# Reading a mixed surface: an antibody Fv against a RelE/ParE family toxin

How does a binder grip a surface that is greasy in one place and charged in the next? The target here is a type II toxin-antitoxin system toxin of the RelE/ParE family, from bacteria, where such toxins are normally held in check by a partner antitoxin. The site joins a helix carrying F19, I20, L22 and the acidic D23 to strands and loops carrying L64, H67 and C86, with the basic residues R50, R69 and R87 among them. A good binder has to bury the greasy parts without leaving the charges unanswered.

Target sequence: MKVVWSPLALQKLGDAAEFISLDNPVAAEHWVNEVFDKTDLLSSMPEMGRMVPELPHTNYREILFGHYRIIYSLSHEIRVLTVRSCRQILTESDV

The binder is an antibody Fv. H: marks its heavy chain and L: its light chain, numbered sequentially along each; residues without a prefix belong to the target.

Starting design, heavy then light chain: VH: EVKLLESGPGLVQPSQTLSLTCTVSGFSLTNYDVSWVRQPPGKGLEWIAAIRPDGKKLYNSALKSRLSINRDTSKSQVFLKMNSLQTEDTAIYFCTRGGLISFIDYWGPGTMVTVSS VL: DIQMTQSPPSLSASLGDKVTITCQASQDILNLVAWYQQKPGKAPRQLIRYINELMLGTPSRFSGSGSGRDFSFSISNVASEDIASYYCLQDLDKVTFGAGTKLEIK

This is the structural model for those sequences.
């Protein structure tokens, strides 16, 4: 099953990495690599993320990684929808 | 090296206002949260307030009506005020660092505040 | 505010024992839990973050586990230097500590 990143998700990943890099550029690079490694596992384990509790009527799932949430949809393909800090309120319009 | 250092009055009387200062070094207040955590003698830790890199202020809901947190980023200082002090506010007050990069990872040595007539 | 219910409030253990401390959050905290050790007269020290990630310098006999709202912290092979109070912490938005667990060696 193919994993596809939306333009929004890539932008949000870059924003998070830039924020982390303000104190530790090496940690930011490592964090980005781990995000891609984890999301690549979705190709073989598409249900490894938990259902998004704020959006129970959707097919959206999430991987919790550090203080960040990586939100994806599971249908004919796996689409990474967004990356958000755990401190941001999550609503349907944010995805 | 990351350092946080609290300063305060030591002894205060009931109904007065507590004013605490945290002076930090080794990091920017625009990159990390700074929080206040207190501990009454022989008791547990209680988080009471924080100020975020963007200046957003957070307060323990039970204490919010008596608290005010502020900062001066150019002086690397964070200030806490607590009004209407009572004897149960007697505690060691710690200044701490945290944020989205980490949980609370550095603590000051703490300053003892005794509220007594 | 989010409550963290920590138990037990105190433990008495023999050297070499395994002890376990639990914390339950009043809501889902997105795995944002850390564990702190506080020795008498000192500021707390972070031992574990993100459920089970050991901080640099934390002995491997310390461990964490859990998910959702239910989290555990364990010390295997308890040593005399482990005499301390232990606190869980959640960091979703505001911070909340558990009430603490005092560990004594009998």
């Amino acid at each position: 099953m193919k994993v596809v990143w939306s333009p929004l998700a890539l932008q949000k990943l870059g924003d998070a990495a830039e924020f982390i890099s303000l104190d530790n550029p090496v940690a930011a690079e490592h964090w980005v690599n781990e995000v891609f490694d984890k999301t690549d596992l979705l190709s073989s384990m598409p249900e490894m993320g938990r259902m998004v509790p704020e959006l129970p009527h959707t097919n959206y799932r999430e991987i919790l990684f550090g203080h960040y949430r990586i939100i994806y949809s599971l249908s004919h393909e796996i689409r990474v929808l967004t990356v958000r800090s755990c401190r941001q309120i999550l609503t349907e319009s944010d995805v | 090296e990351v350092k946080l250092l609290e300063s305060g009055p030591g002894l205060v009387q009931p109904s007065q206002t507590l004013s605490l200062t945290c002076t930090v070094s080794g990091f920017s207040l625009t990159n990390y949260d700074v929080s206040w955590v207190r501990q009454p003698p022989g008791k547990g830790l209680e988080w009471i307030a924080a100020i975020r890199p963007d200046g957003k202020k957070l307060y323990n809901s039970a204490l919010k009506s008596r608290l005010s947190i502020n900062r001066d980023t150019s002086k690397s200082q964070v200030f806490l005020k607590m009004n209407s002090l009572q004897t149960e506010d007697t505690a060691i007050y710690f200044c701490t660092r945290g944020g989205l990069i980490s949980f609370i990872d550095y603590w000051g040595p703490g300053t003892m505040v005794t509220v007594s007539s | 505010d989010i409550q963290m219910t920590q138990s037990p409030p105190s433990l008495s253990a023999s050297l070499g024992d395994k002890v376990t401390i639990t914390c339950q959050a009043s809501q889902d905290i997105l795995n944002l839990v850390a564990w702190y050790q506080q020795k008498p007269g000192k500021a707390p020290r972070q031992l574990i973050r993100y459920i089970n990630e050991l901080m640099l310098g934390t002995p491997s006999r310390f461990s964490g586990s859990g998910s959702g709202r239910d989290f555990s912290f364990s010390i295997s092979n308890v040593a005399s230097e482990d005499i301390a109070s232990y606190y869980c912490l959640q960091d979703l938005d505001k911070v909340t500590f558990g009430a603490g667990t005092k560990l004594e060696i009998k």

In the starting model, H:D33 and L:D91 form salt bridges with R87, and L:D28 forms one with R50. H:L100, L:L30, L:L32 and L:L92 supply greasy contacts, while H:Y32 hydrogen-bonds to D23. Everything said here about structure or binding comes from computation, and nothing has been measured.

Each mutant below is compared with the running best, which changes only when a mutant outperforms it.

## The light chain over H67 and C86

L:L32 sits in the first light-chain loop and packs against H67 and C86. What happens if its greasy side chain becomes a polar one of similar size, L:L32N?

Prediction: the mutant underperforms the starting design by a wide margin in silico, so the starting design remains the running best. Leucine covers H67 and C86, whereas the asparagine has no reliably modelled position. A likely reason is that a polar amide is a poor replacement for a greasy side chain here.

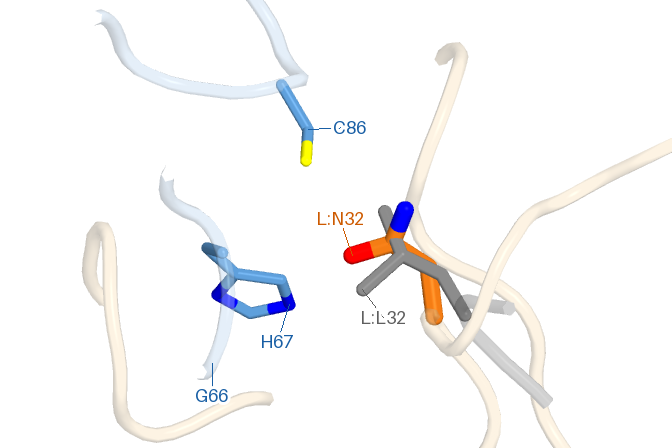
L:L32N beside target residues G66, H67 and C86, with the old side chain in gray, the new one in orange and the target in blue. Each close-up shows one of several predicted models, with close polar atoms joined by dashes; the description keeps to bonds found in a majority of the models.

## The heavy chain beside the helix

H:Y32, in the first heavy-chain loop, hydrogen-bonds to D23 and packs against it. H:P53, in the second loop, has no steady contact with the target. What do two histidines do here, in the double mutant H:Y32H and H:P53H?

Prediction: the pair outperforms the starting design in silico, clearly though not dramatically, and both substitutions are carried forward. H:H32 makes only slight contact with D23 in this model, while H:H53 now packs on F19. The new contact between aromatic rings may help, but the substitutions were made together, so neither can claim the gain.

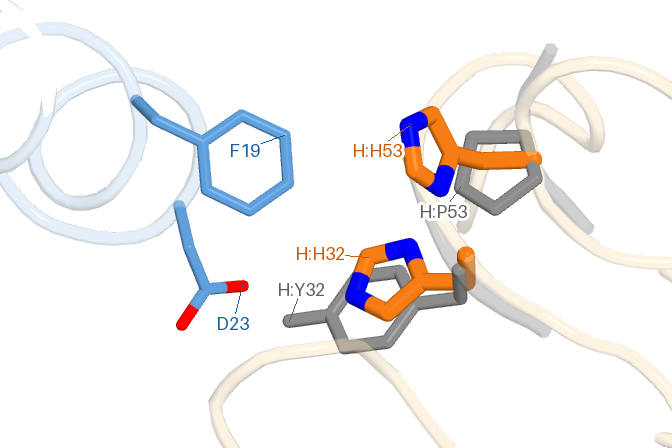
H:Y32H and H:P53H beside target residues F19 and D23.

## The light chain from L64 to R87

L:L30 lies in the first light-chain loop, packed on L64, R69 and C86. With a charged arginine in that group, could a polar side chain serve as well, as in L:L30Q?

Prediction: it underperforms the running best by a wide margin in silico and is dropped. The leucine's three contacts give way to a glutamine that the model cannot place with confidence. The polar amide probably suits L64 and C86 less well than a greasy side chain does.

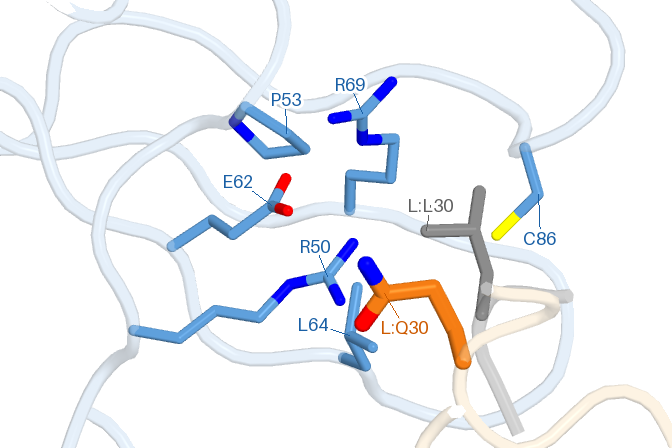
L:L30Q, laid onto the earlier design's pose, beside target residues R50, P53, E62, L64, R69 and C86.

L:D91, in the third light-chain loop, hydrogen-bonds to H67 and forms a salt bridge with R87. Could a large aromatic ring take over, as in L:D91W?

Prediction: the mutant falls far short of the running best in silico, which stays unchanged. The aspartate answers R87's positive charge; tryptophan is neutral and much bulkier, and its placement is uncertain. Lost charge and added bulk are both plausible causes.

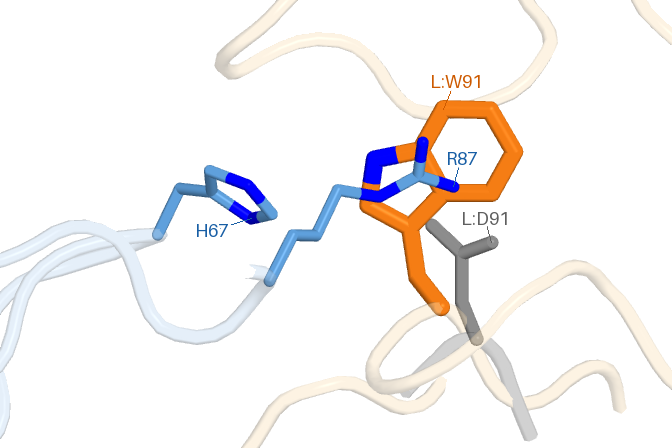
L:D91W beside target residues H67 and R87.

Asparagine helps to separate those two causes, being almost the same size as aspartate but uncharged. How does L:D91N fare?

Prediction: it too underperforms by a wide margin in silico, and L:D91 stays. Asparagine could still hydrogen-bond in principle, but it cannot form the salt bridge with R87, and the model gives it no dependable position. Since bulk is hardly an issue this time, the missing negative charge is the likelier explanation.

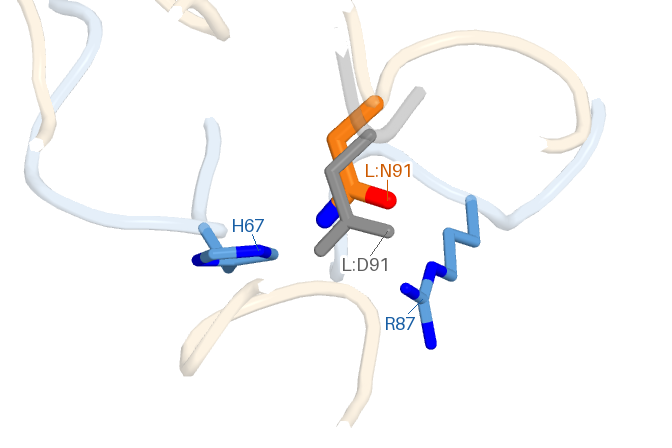
L:D91N, laid onto the earlier design's pose, beside target residues H67 and R87.

## From the helix to the centre

H:N31 is next to H:H32 in the first heavy-chain loop and only grazes L22 on the target's helix. What if this polar residue becomes a greasy one, H:N31I?

Prediction: the mutant outperforms the running best in silico by a clear margin and takes its place. Isoleucine packs on L22 where asparagine made little contact. Pairing one greasy side chain with another is a reasonable explanation.

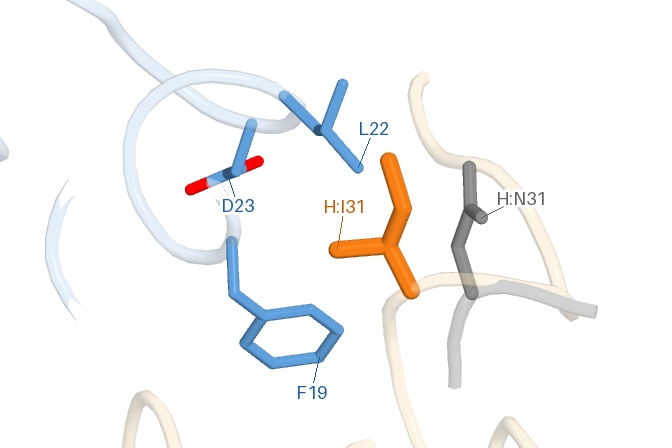
H:N31I beside target residues F19, L22 and D23.

H:L100, in the third heavy-chain loop, packs on H67, S85 and R87, near the middle of the interface. L:L32 covers H67 and C86. Both can be changed while staying greasy: what does the double mutant H:L100I and L:L32V do?

Prediction: it underperforms by a wide margin in silico, and neither substitution is kept. H:I100 packs on F19 instead of its three former partners, and L:V32 keeps H67 but loses C86. Greasiness is preserved, so the changed shapes may matter, but the pair alone cannot say which substitution is responsible.

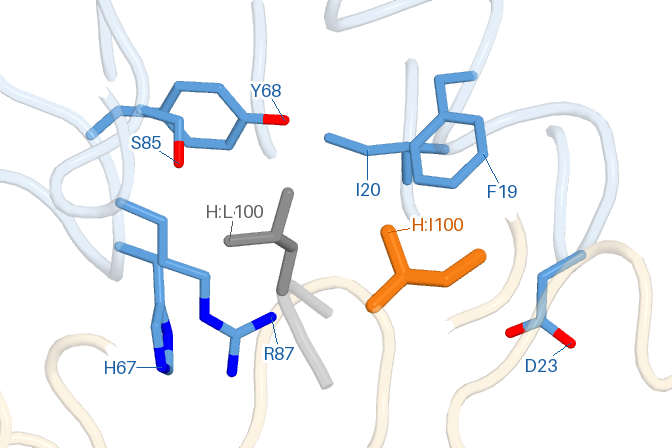
H:L100I beside target residues F19, I20, D23, H67, Y68, S85 and R87.

## The two first loops revisited

In the running best, H:H32 is modelled with a hydrogen bond to D23, and L:L30 still packs on L64, R69 and C86. What happens when the first becomes positively charged and the second polar, in the double mutant H:H32K and L:L30Q?

Prediction: the pair lands far below the running best in silico and is discarded. Neither new side chain has a trustworthy position. L:L30Q already did poorly alone, so this result says little about the lysine.

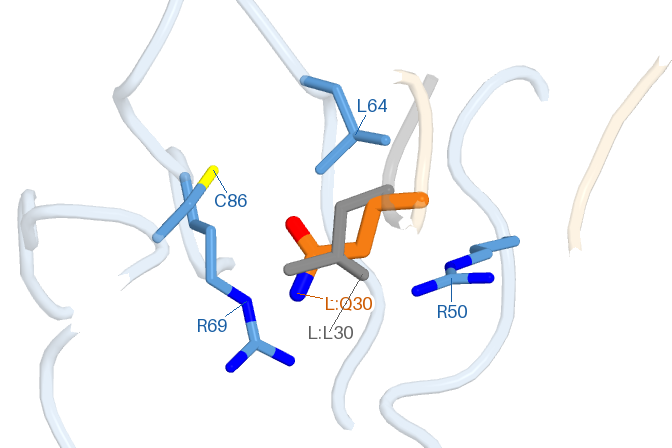
L:L30Q, from the double mutant with H:H32K, beside target residues R50, L64, R69 and C86.

The lysine can be tested alone. Opposite the acidic D23, does H:H32K make a good charge pair?

Prediction: no; it underperforms by a wide margin in silico, and H:H32 stays. The histidine's hydrogen bond to D23 is replaced by a lysine without a confident placement. Opposite charges would suggest a better result, and the contacts do not explain why it fails to appear.

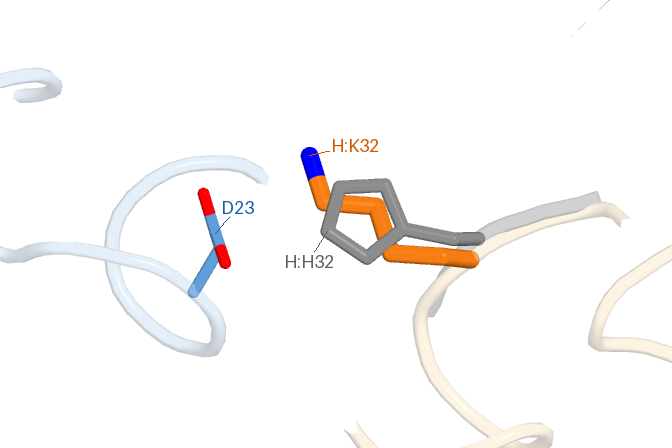
H:H32K, laid onto the earlier design's pose, beside target residue D23.

The other half of the earlier greasy pair can also stand alone. With H:L100 left in place, what does L:L32V do?

Prediction: it outperforms the running best in silico, clearly, and is carried forward. Valine packs on H67 and C86, just as leucine did, so the list of contacts does not account for the gain; a slightly smaller greasy side chain may simply fit better. The result also points to H:L100I, or its combination with L:L32V, as the source of the earlier double mutant's trouble.

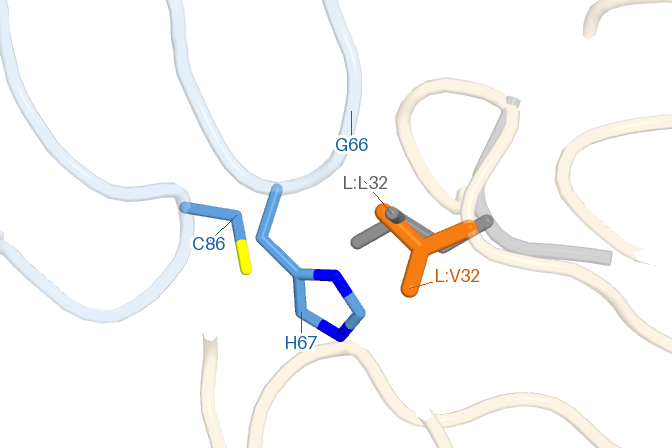
L:L32V beside target residues G66, H67 and C86.

## The third heavy-chain loop and its neighbours

H:S102 is close to H67 but hardly touches it. Could a large aromatic side chain make more of the position, as in H:S102Y?

Prediction: the mutant underperforms by a wide margin in silico, and serine stays. The tyrosine makes only marginal contact with A27 and H67. Elsewhere, H:L100 loses S85 and L:V32 loses C86, while the backbone of L:D91 gains a hydrogen bond to H67. The added bulk may disturb better-packed neighbours.

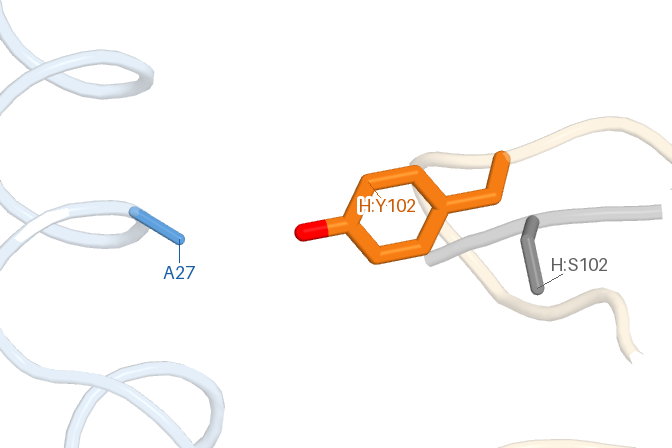
H:S102Y beside target residue A27.

With valine now at L:32, is there more tolerance for a polar neighbour, L:L30Q?

Prediction: there is not; the mutant again trails the running best by a wide margin in silico. Leucine packs on L64, R69 and C86, and glutamine still has no settled position. The same mismatch in polarity remains the simplest reading.

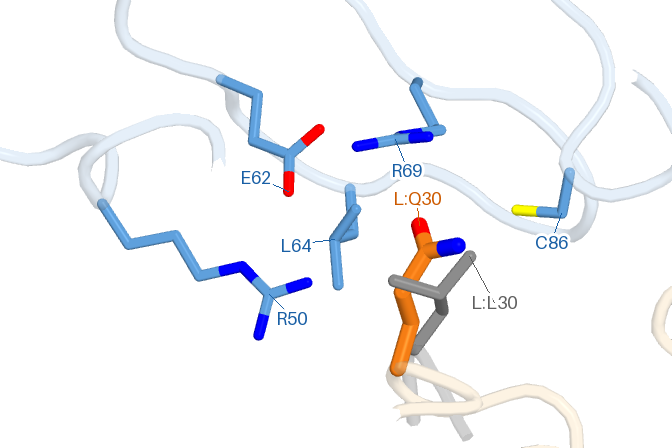
L:L30Q beside target residues R50, E62, L64, R69 and C86.

H:R52, in the second heavy-chain loop, packs on R87 even though both are positively charged. Does removing that like charge help, as in H:R52L?

Prediction: it does not; the mutant underperforms by a wide margin in silico, and arginine stays. Leucine cannot be placed confidently against R87. Arginine's longer, polar side chain may suit this spot despite the repulsion, though the contacts do not settle the matter.

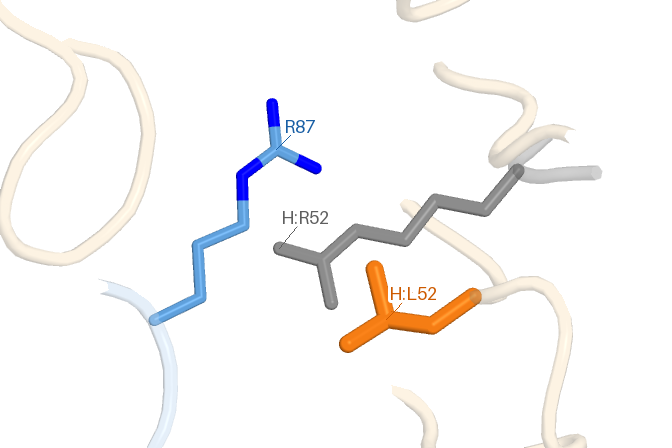
H:R52L beside target residue R87.

Does the lysine at H:32 fare differently now that L:V32 is in the running best? The mutant is H:H32K once more.

Prediction: it again falls well short in silico, and histidine keeps its place and its modelled hydrogen bond to D23. The lysine's position remains unclear, as does the reason that its charge brings no advantage.

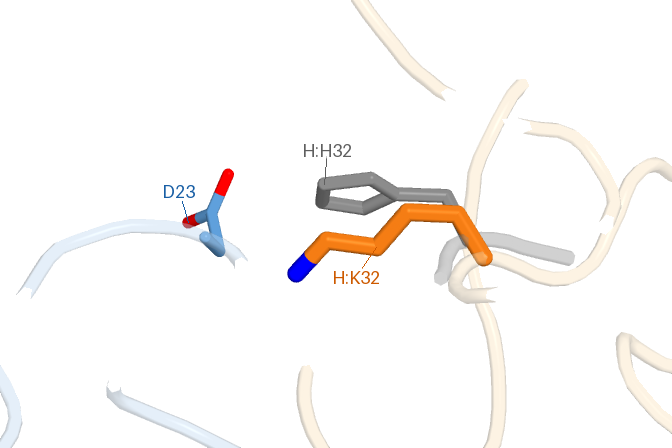
H:H32K, laid onto the earlier design's pose, beside target residue D23.

What if the bulky ring and the polar amide come together, in the double mutant H:S102Y and L:L30Q?

Prediction: this pair also underperforms by a wide margin in silico, leaving the running best unchanged. Neither new side chain has a reliable modelled position. Each substitution did poorly alone, and there is no sign that one rescues the other.

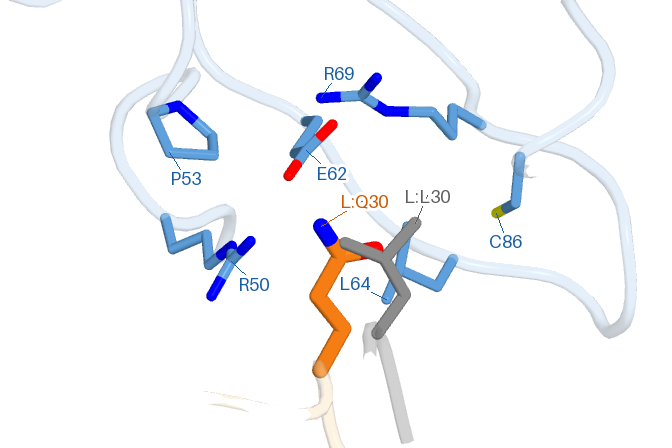
L:L30Q, from the double mutant with H:S102Y, beside target residues R50, P53, E62, L64, R69 and C86.

## The light chain at R50

L:D28 forms a salt bridge with R50 at the other end of the first light-chain loop. Can a neutral polar side chain do the job, as in L:D28Q?

Prediction: the mutant underperforms by a wide margin in silico, and aspartate stays. Glutamine only grazes R50, and a new contact between L:N31 and L64 does not make up the difference. Losing the negative charge opposite arginine is the likely cause.

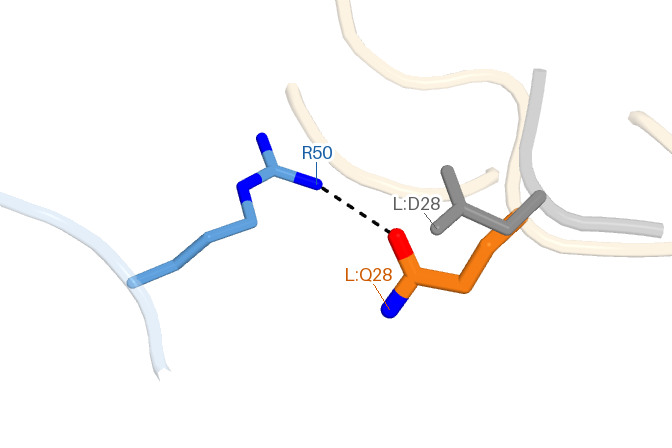
L:D28Q beside target residue R50.

## What this target wants from a binder

The overall best design carries H:N31I, H:Y32H, H:P53H and L:L32V, and it outperforms the starting design by a wide margin in silico.

Final design, heavy then light chain: VH: EVKLLESGPGLVQPSQTLSLTCTVSGFSLTIHDVSWVRQPPGKGLEWIAAIRHDGKKLYNSALKSRLSINRDTSKSQVFLKMNSLQTEDTAIYFCTRGGLISFIDYWGPGTMVTVSS VL: DIQMTQSPPSLSASLGDKVTITCQASQDILNVVAWYQQKPGKAPRQLIRYINELMLGTPSRFSGSGSGRDFSFSISNVASEDIASYYCLQDLDKVTFGAGTKLEIK

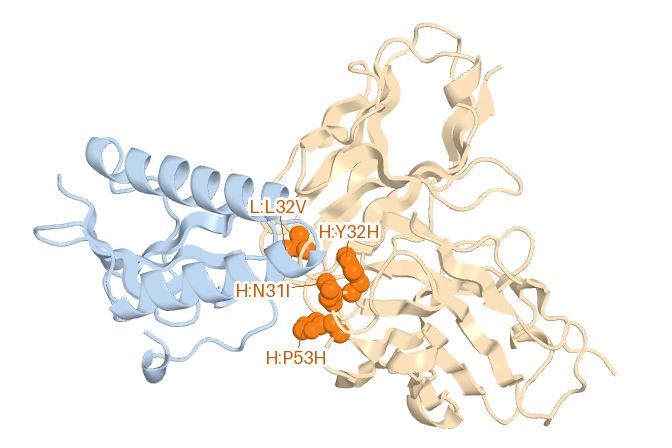
The whole final complex, with the target in pale blue, the binder in pale orange and the side chains that differ from the start as orange spheres.

The predictions favor acidic side chains opposite the target's arginines: L:D28 at R50 and L:D91 at R87. Neutral replacements at both positions do badly. H:D33 also pairs with R87, but it was never varied.

They favor greasy side chains at L:30, over L64 and C86, and at L:32, over H67 and C86. Polar amides do badly at both, and valine does better than leucine at L:32. At H:31, isoleucine against L22 improves on asparagine.

Near the centre, leucine at H:100 looks preferable to isoleucine, with some doubt because that change was tried only alongside L:L32V. Serine at H:102 is better left small, and arginine at H:52 is better kept, even beside R87.

Histidines at H:32 and H:53 are favored as a pair, with their separate contributions unknown. Lysine at H:32 is best avoided: opposite charge alone does not guarantee a better predicted interface.